Researcher: The target is a bacterial transcriptional regulator, possibly just one domain of it: MTKALPTRSCPVAAFQKMISGKYKLRIVWDLKDGPRRYGEIRSGLLRGSSGSAEITPRVLSRELKALTTSGLIDRKDFGEVPPKVEYRLTRKGKSFVPVVAAIREWGERHLGETVAPADAAE

The starting binder is a nanobody: QVQLQESGGGLVQAGGSLRLSCAASEHADDLNAMGWFRQAPGKEREFVAAIDWFSGNPYYADSVKGRFTISRDNAKRTQYLQMSSLKPEDTAVYYCAAAYDIDKGFKESDYDYWGQGTQVTVSS

Here is the predicted structure of the unmutated complex.
């Protein structure tokens, strides 16, 4: 059994806590097509960025740890030399992709003029 | 600011053992790779061992495999290097190092934060 969420019994409140932060939905979306390494994820998040608004390694590490703890992604350390680590969606994470797609569609429809390129999914 | 503090260095006879410790400040919670490098006088800093903080998987340079063991204590934000069967060629300053992900490799340039070093001297 996973740890109890620190939120109330409301599923919406639990969901809001799970996806808090700037990059979690984008990371899930970027992983929909298969596993990626840390550097590939960072590069994907930087596409569409303008200027100095780049995700830092510290922020990315924190977001990936939160997504792993929430059970949306798995981190696999292959134990190879040189080291190889991949992140991939879990079954729970894959089931979340249609939710992200709906958010993208809603955003394109209603937020198109206010959506910055850095926030747009590819 | 991430800070790393080594301890446990000293003088030991060949064949002996030492345990090095490296404590990380509370700002280190997002670091997923920790390890050790060493530098003998007149030589380049070289990789010794690393541990993937999340999985616990250890990695070793060939020269120390079977003799050194790296481990971690997440609650204390501390990694340990147990050194056994020490040889005079293990004499060096040992540096604790940390990075945000181990997928970056074993080069000095792959690590973002460093301790000040602790001397290990192995006498014949």
């Amino acid at each position: 059994m996973t740890k109890a969420l620190p939120t109330r019994s409301c599923p919406v409140a639990a969901f809001q806590k799970m996806i808090s932060g700037k990059y979690k939905l984008r990371i899930v979306w970027d992983l929909k097509d298969g596993p990626r390494r840390y550097g590939e994820i960072r590069s994907g998040l930087l596409r569409g960025s303008s200027g100095s608004a780049e995700i830092t390694p510290r922020v990315l590490s924190r977001e990936l740890k939160a997504l792993t703890t929430s059970g949306l992604i798995d981190r696999k350390d292959f134990g190879e030399v040189p080291p190889k680590v991949e992140y991939r969606l879990t079954r729970k994470g894959k089931s979340f992709v249609p939710v992200v797609a709906a958010i993208r569609e809603w955003g394109e429809r209603h937020l198109g003029e206010t959506v910055a390129p850095a926030d747009a999914a590819e | 600011q991430v800070q790393l503090q080594e301890s446990g260095g000293g003088l030991v006879q060949a064949g002996g053992s030492l345990r090095l410790s490296c404590a990380a400040s509370e700002h280190a919670d997002d670091l997923n790779a920790m390890g050790w490098f060493r530098q003998a006088p007149g030589k380049e800093r070289e990789f010794v061992a690393a541990i993937d903080w999340f999985s616990g998987n250890p990695y070793y340079a060939d020269s120390v495999k079977g003799r050194f063991t790296i481990s971690r204590d997440n609650a204390k934000r501390t990694q340990y290097l147990q050194m056994s069967s020490l040889k005079p060629e293990d004499t060096a300053v040992y540096y604790c190092a940390a990075a945000y992900d181990i997928d970056k490799g074993f080069k000095e340039s792959d690590y973002d934060y460093w301790g000040q070093g602790t001397q290990v001297t192995v006498s014949s």

Where do they meet?

Modeller: The site spans the target's helical residues Y38 and P57 to K65, strand residues R75, D77, V85 and Y87, and loop residues R37 and F78 to K84. Numbering is sequential along each chain, with no antibody scheme. All structures and binding outcomes here are predictions, with no measurements behind them.

Researcher: Each step mutates the best design so far. Is predicted binding lost with D52L/F54M?

Modeller: Yes, it declines sharply. In CDR2, D52 forms a salt bridge with target R75, and F54 rests against target T68 and R75. Leucine cannot keep that charge pair, which may matter, but the mutant has no reliable modelled position.

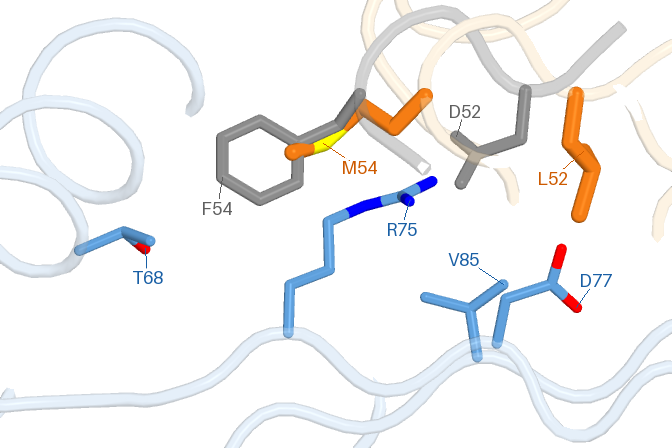
D52L/F54M near target T68, R75 and D77, with old side chains gray, new ones orange and target residues blue. Only one of the repeated predictions is pictured each time, with dashes for its possible hydrogen bonds; some don't hold up in repeat predictions, and the text doesn't count them.

Researcher: True or false: N32H/D103Y strengthens predicted binding.

Modeller: False; it gets weaker. N32 in CDR1 hydrogen-bonds to target S61, while D103 in CDR3 pairs with target R37 and bonds to the V85 backbone. Tyrosine removes that negative charge, though the mutant's placement is too uncertain to describe new contacts.

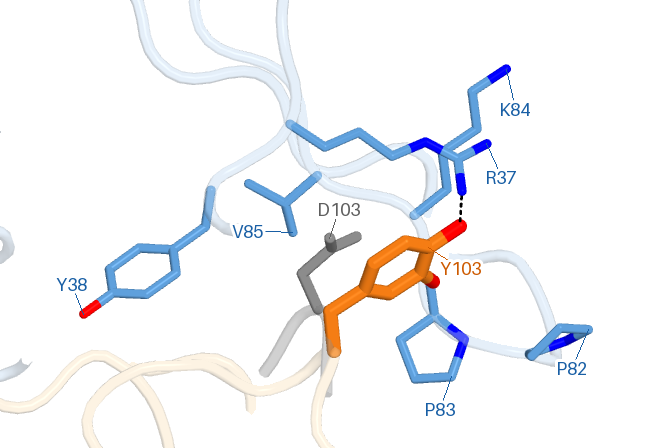
D103Y beside target R37, Y38 and V85.

Researcher: What's the verdict on D30A/Y100R?

Modeller: Unfavourable, with far weaker predicted binding. Binder D30 forms a salt bridge with target R58, and Y100 lies against the target's P57, R58 and S61. No dependable arrangement emerges, but removing an acid and adding a positive charge near R58 plausibly creates repulsion.

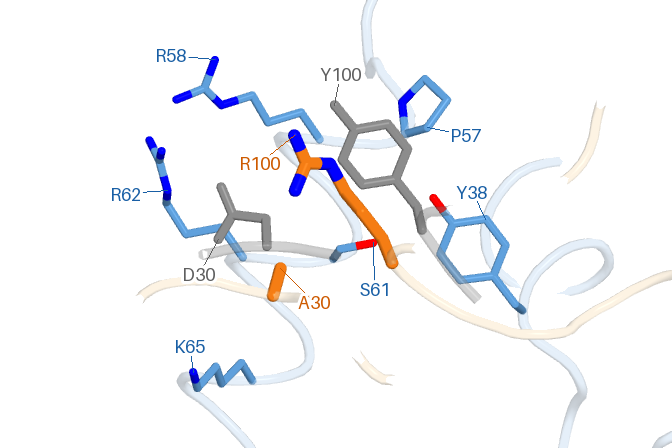
D30A/Y100R with target P57, R58, S61 and R62.

Researcher: Does binding drop with N32D/Y100R?

Modeller: Yes, steeply, in the prediction. The mutations replace the amide bonded to target S61 and the ring covering that helix. The new contacts are uncertain. Y100R recurs, which makes it suspect without isolating it.

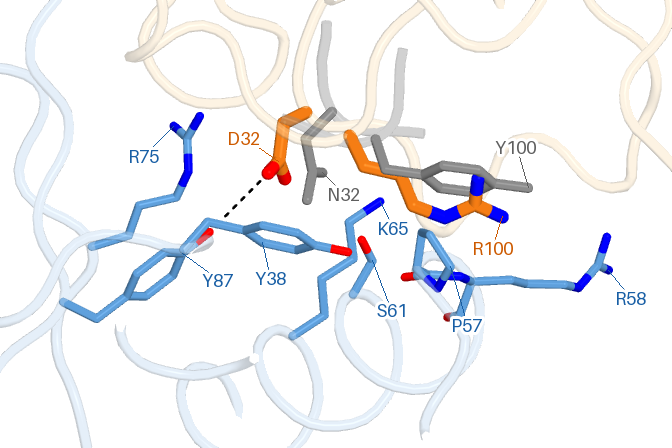
N32D/Y100R near target R58, S61 and K65.

Researcher: True or false: L31I/D101F strengthens binding.

Modeller: True, predicted binding improves, and both mutations carry forward. Binder D101 touches target Y38, pairs with R75 and hydrogen-bonds to Y87. F101 trades those polar links for packing against target Y38, P57, L60, S61 and L64, a largely nonpolar patch that suits an aromatic ring. Binder K104 also reaches target Y38, while D103 loses its packing against target R37 and its bond to V85. Binder position 31 makes no lasting contact either way, so F101 is the likelier cause, though not isolated.

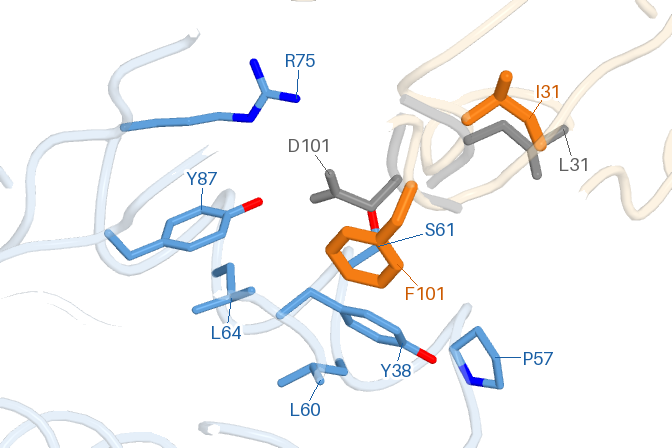
L31I/D101F with target Y38, P57, L60, L64 and R75.

Researcher: How does I102M/K104G/Y111F fare?

Modeller: Favourably: computed binding improves, making this the best design so far. M102 touches target P83 as isoleucine does. G104 gives up lysine's contact with target Y38 and forms a backbone-to-backbone hydrogen bond with P83, perhaps helped by glycine's flexibility. Binder position 111 has no steady contact before or after. Binder D103 regains its lost contacts, and D30 adds a salt bridge to target R62.

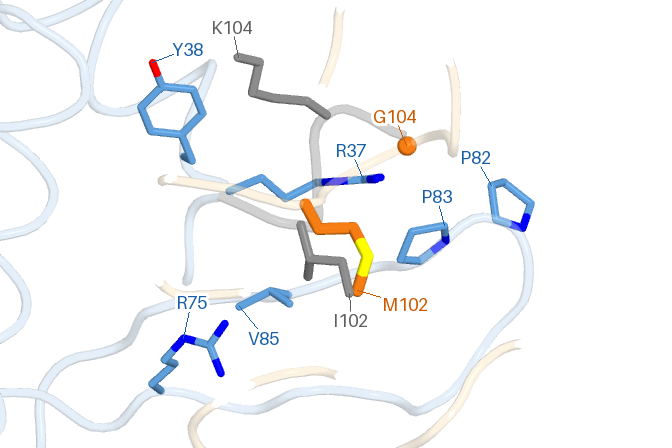
I102M/K104G near target Y38, P83 and V85.

Researcher: Is binding lost with D30E/D52E/N57Y?

Modeller: Yes, a large loss is predicted. Binder D30 and D52 pair with target R62 and R75 respectively, and binder N57 hydrogen-bonds to target D77. Longer acids and a bulky ring may upset that spacing, but there is no trustworthy mutant complex to show it.

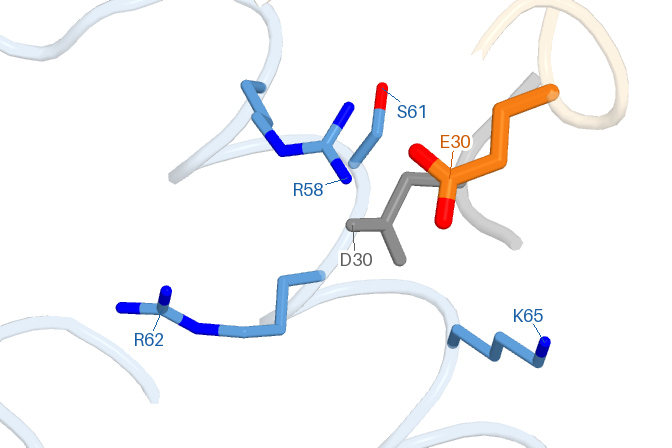
D30E beside target R58, S61, R62 and K65.

Researcher: True or false: N32L/N57D tightens binding.

Modeller: False; it is expected to be much weaker. These binder asparagines hydrogen-bond to target S61 and D77. Leucine's side chain cannot hydrogen-bond, and aspartate could repel D77. That is inference, since the mutant cannot be placed reliably.

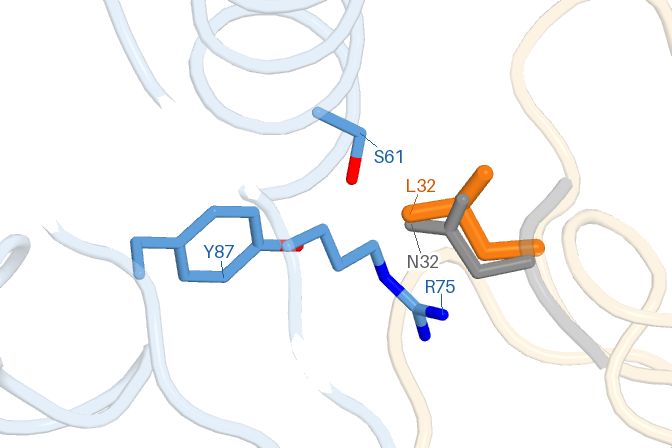
N32L near target S61, R75 and Y87.

Researcher: What's the verdict on N57L/Y100R?

Modeller: Unfavourable, with much weaker modelled binding. The binder gives up the amide facing target D77 and the ring against target P57, R58 and S61. Where the replacements sit is unresolved, and either could be responsible.

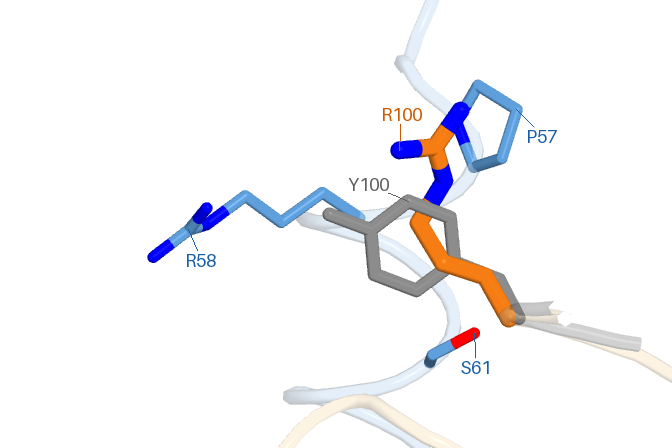
Y100R beside target P57, R58 and S61.

Researcher: Does M102D/G105L cost binding?

Modeller: Yes, predicted binding falls greatly. Binder residue 102 leaves target P83 to touch Y38 and V85, pair with R75 and bond to Y87. Binder residue 105 only grazes the target loop either way, and D30 loses its backbone bond to target S61. The gained contacts don't explain the decline; stripping water from an acid may cost more than they repay.

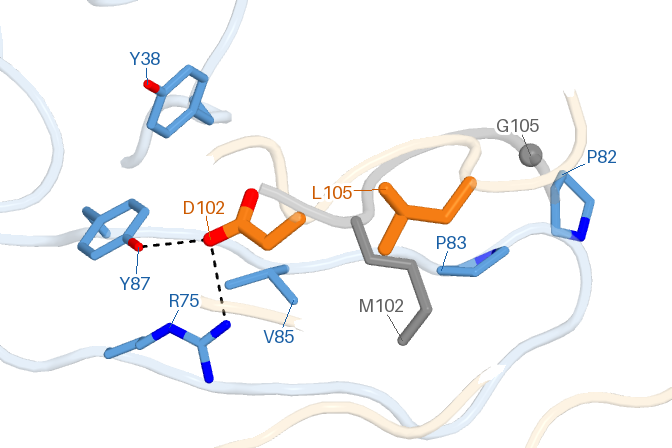
M102D/G105L with target Y38, R75, P83 and Y87.

Researcher: True or false: F101D/G104K strengthens binding.

Modeller: False; predicted binding weakens with these starting residues restored. D101 keeps only target Y38 from the ring's patch, and K104 loses the backbone bond to target P83. This fits the earlier gains without separating the two positions.

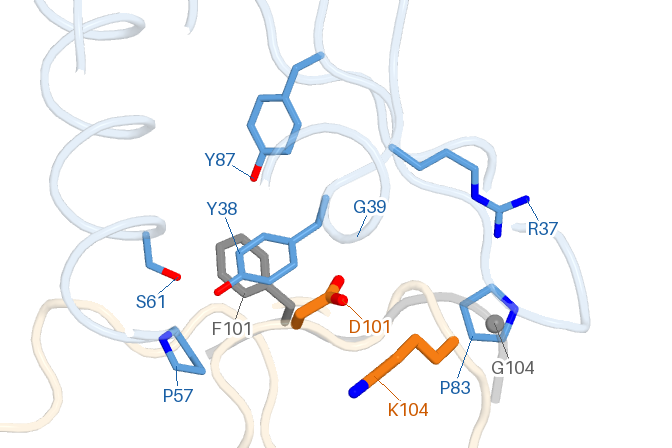
F101D/G104K near target Y38, P57 and P83.

Researcher: And the verdict on Y100V/F101Y/F106I?

Modeller: Unfavourable, with weaker computed binding. V100 still touches target P57 and R58, and I106 still meets P83. Y101 keeps target Y38 and P57 but loses L60, S61 and L64, suggesting its hydroxyl fits poorly there. Target S61 gains a bond from V100's backbone but loses those from binder D30 and N32.

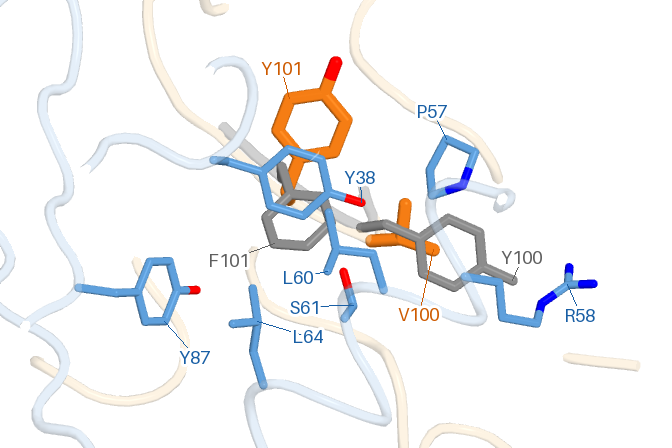
Y100V/F101Y with target Y38, P57, R58, L60 and L64.

Researcher: Is binding lost with F101I/G104V?

Modeller: Yes, it is predicted to decline. I101 reaches just Y38 and P57 on the target, so being hydrophobic seems insufficient without the ring's shape. V104 merely brushes target P83, lacking glycine's backbone bond.

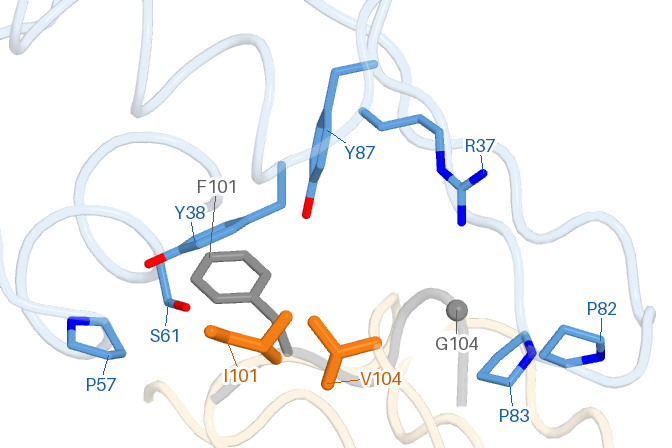
F101I/G104V near target Y38, P57 and P83.

Researcher: True or false: F54D/F106W improves binding.

Modeller: True, modelled binding improves, and this becomes the best design so far. W106 covers target V81 as well as P83, a nonpolar surface suited to its larger ring. D54 only skims target R75, where F54 packs against it. Binder N32 gains contacts with target K65 and R75, and N57 adds a bond to the target's D77 backbone, while binder D29 releases K65. Neither mutation can take sole credit.

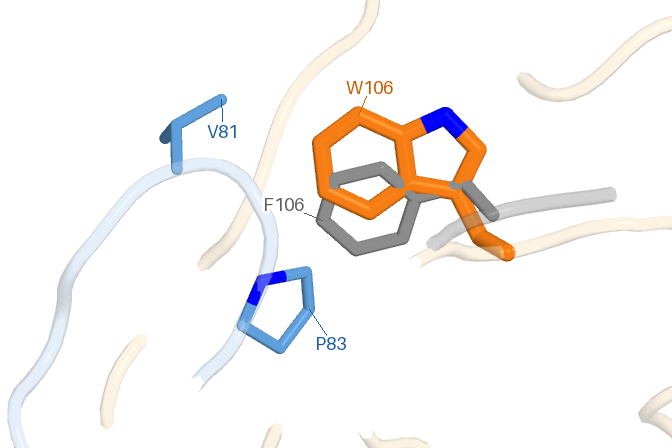
F106W beside target V81 and P83.

Researcher: What's the verdict on N57K/Y59N?

Modeller: Unfavourable, with far weaker predicted binding. Both original CDR2 residues hydrogen-bond to target D77's side chain. K57 keeps only the bond to its backbone, despite the complementary charge. The shorter N59 loses target D77, G79 and P83, and binder W106 slips off target V81.

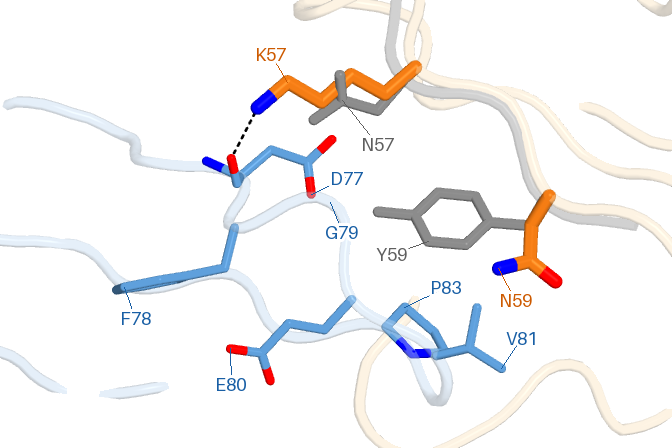
N57K/Y59N with target D77, G79, V81 and P83.

Researcher: Does binding suffer with D52N/F101E?

Modeller: Yes, computed binding declines. N52 replaces a close like-charge encounter with target D77 by a hydrogen bond, but forfeits the R75 salt bridge. E101 pairs with target R75 and bonds to Y87, leaving P57, L60, S61 and L64. The new polar links apparently fail to cover those losses.

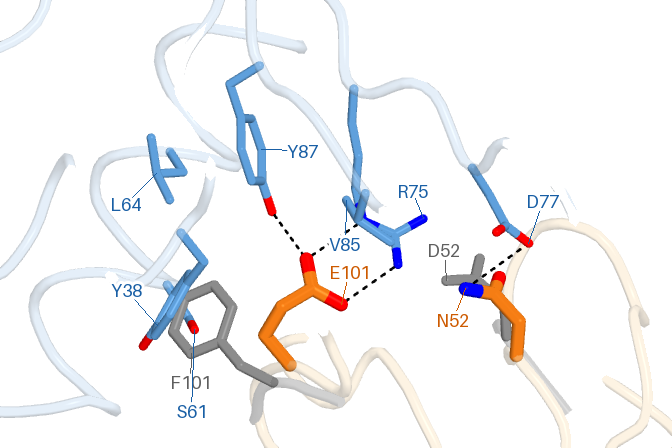
D52N/F101E near target Y38, R75, D77 and Y87.

Researcher: True or false: Y100N/F101Y strengthens binding.

Modeller: False; predicted binding gets far weaker. N100 retains target P57 and R58 and bonds through its backbone to S61. Y101 again misses target L60, S61 and L64, and binder D30 and N32 again lose their S61 bonds. The fit along this helix seems to depend on one or both original rings.

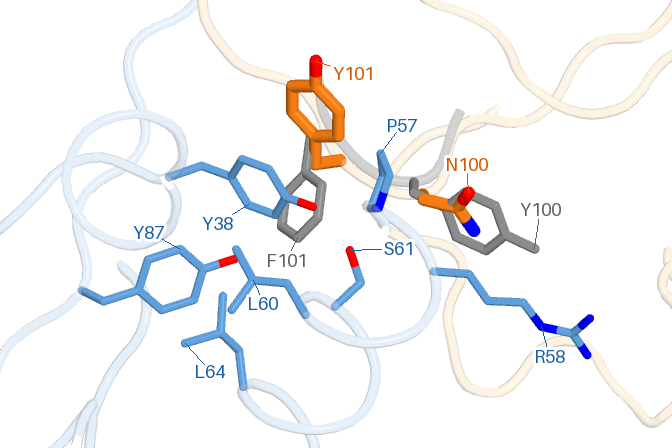
Y100N/F101Y with target P57, R58, L60, S61 and L64.

Researcher: How does Y59R/Y100F/G105E come out?

Modeller: Unfavourably, with much weaker expected binding. R59 forms a salt bridge with target D77 and bonds to the E80 backbone but leaves G79, while binder N57 loses its bond to D77's backbone. F100 no longer touches target S61, and E105, like glycine, scarcely meets the target. These mixed changes don't readily explain so large a drop.

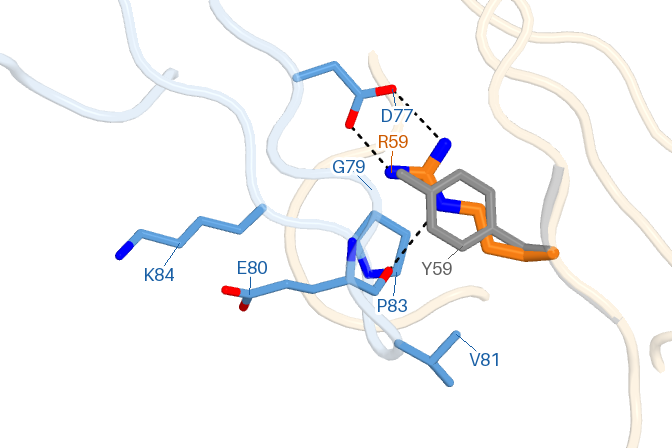
Y59R beside target D77, G79, E80 and P83.

Researcher: Which design is best overall?

Modeller: The one carrying L31I/F54D/D101F/I102M/K104G/F106W/Y111F, with a confidently modelled interface and far better predicted binding than the start: QVQLQESGGGLVQAGGSLRLSCAASEHADDINAMGWFRQAPGKEREFVAAIDWDSGNPYYADSVKGRFTISRDNAKRTQYLQMSSLKPEDTAVYYCAAAYFMDGGWKESDFDYWGQGTQVTVSS

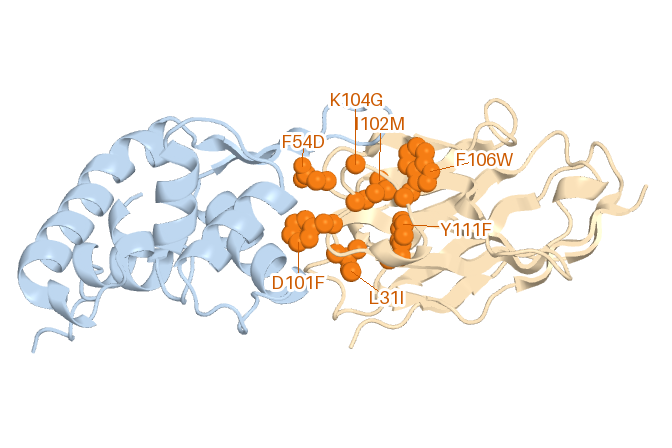
The whole complex, with the target pale blue, the binder pale orange and side chains changed from the start as orange spheres.

Researcher: What does this target want from a binder?

Modeller: In CDR3, the predictions favour phenylalanine at 101 against the target's Y38, P57, L60 and L64, with tyrosine at 100 along the same helix as P57. They favour nonpolar M102 and a large aromatic at 106 on the target's V81–P83 loop, and glycine at 104 for a backbone bond to it.

Around that packing, they favour aspartates at binder 30, 52 and 103, facing target R62, R75 and R37 respectively. Neutral hydrogen-bonding side chains complete the interface: binder N32 for target S61 and K65, and binder S55, N57 and Y59 around target D77.

They disfavour arginine or smaller residues at binder 100; acids, isoleucine or tyrosine at 101; an acid at 102; side chains at 104; and replacing N32, N57 or Y59, even when a new charge looks complementary. Every step combines mutations, so these preferences for single positions remain inferences.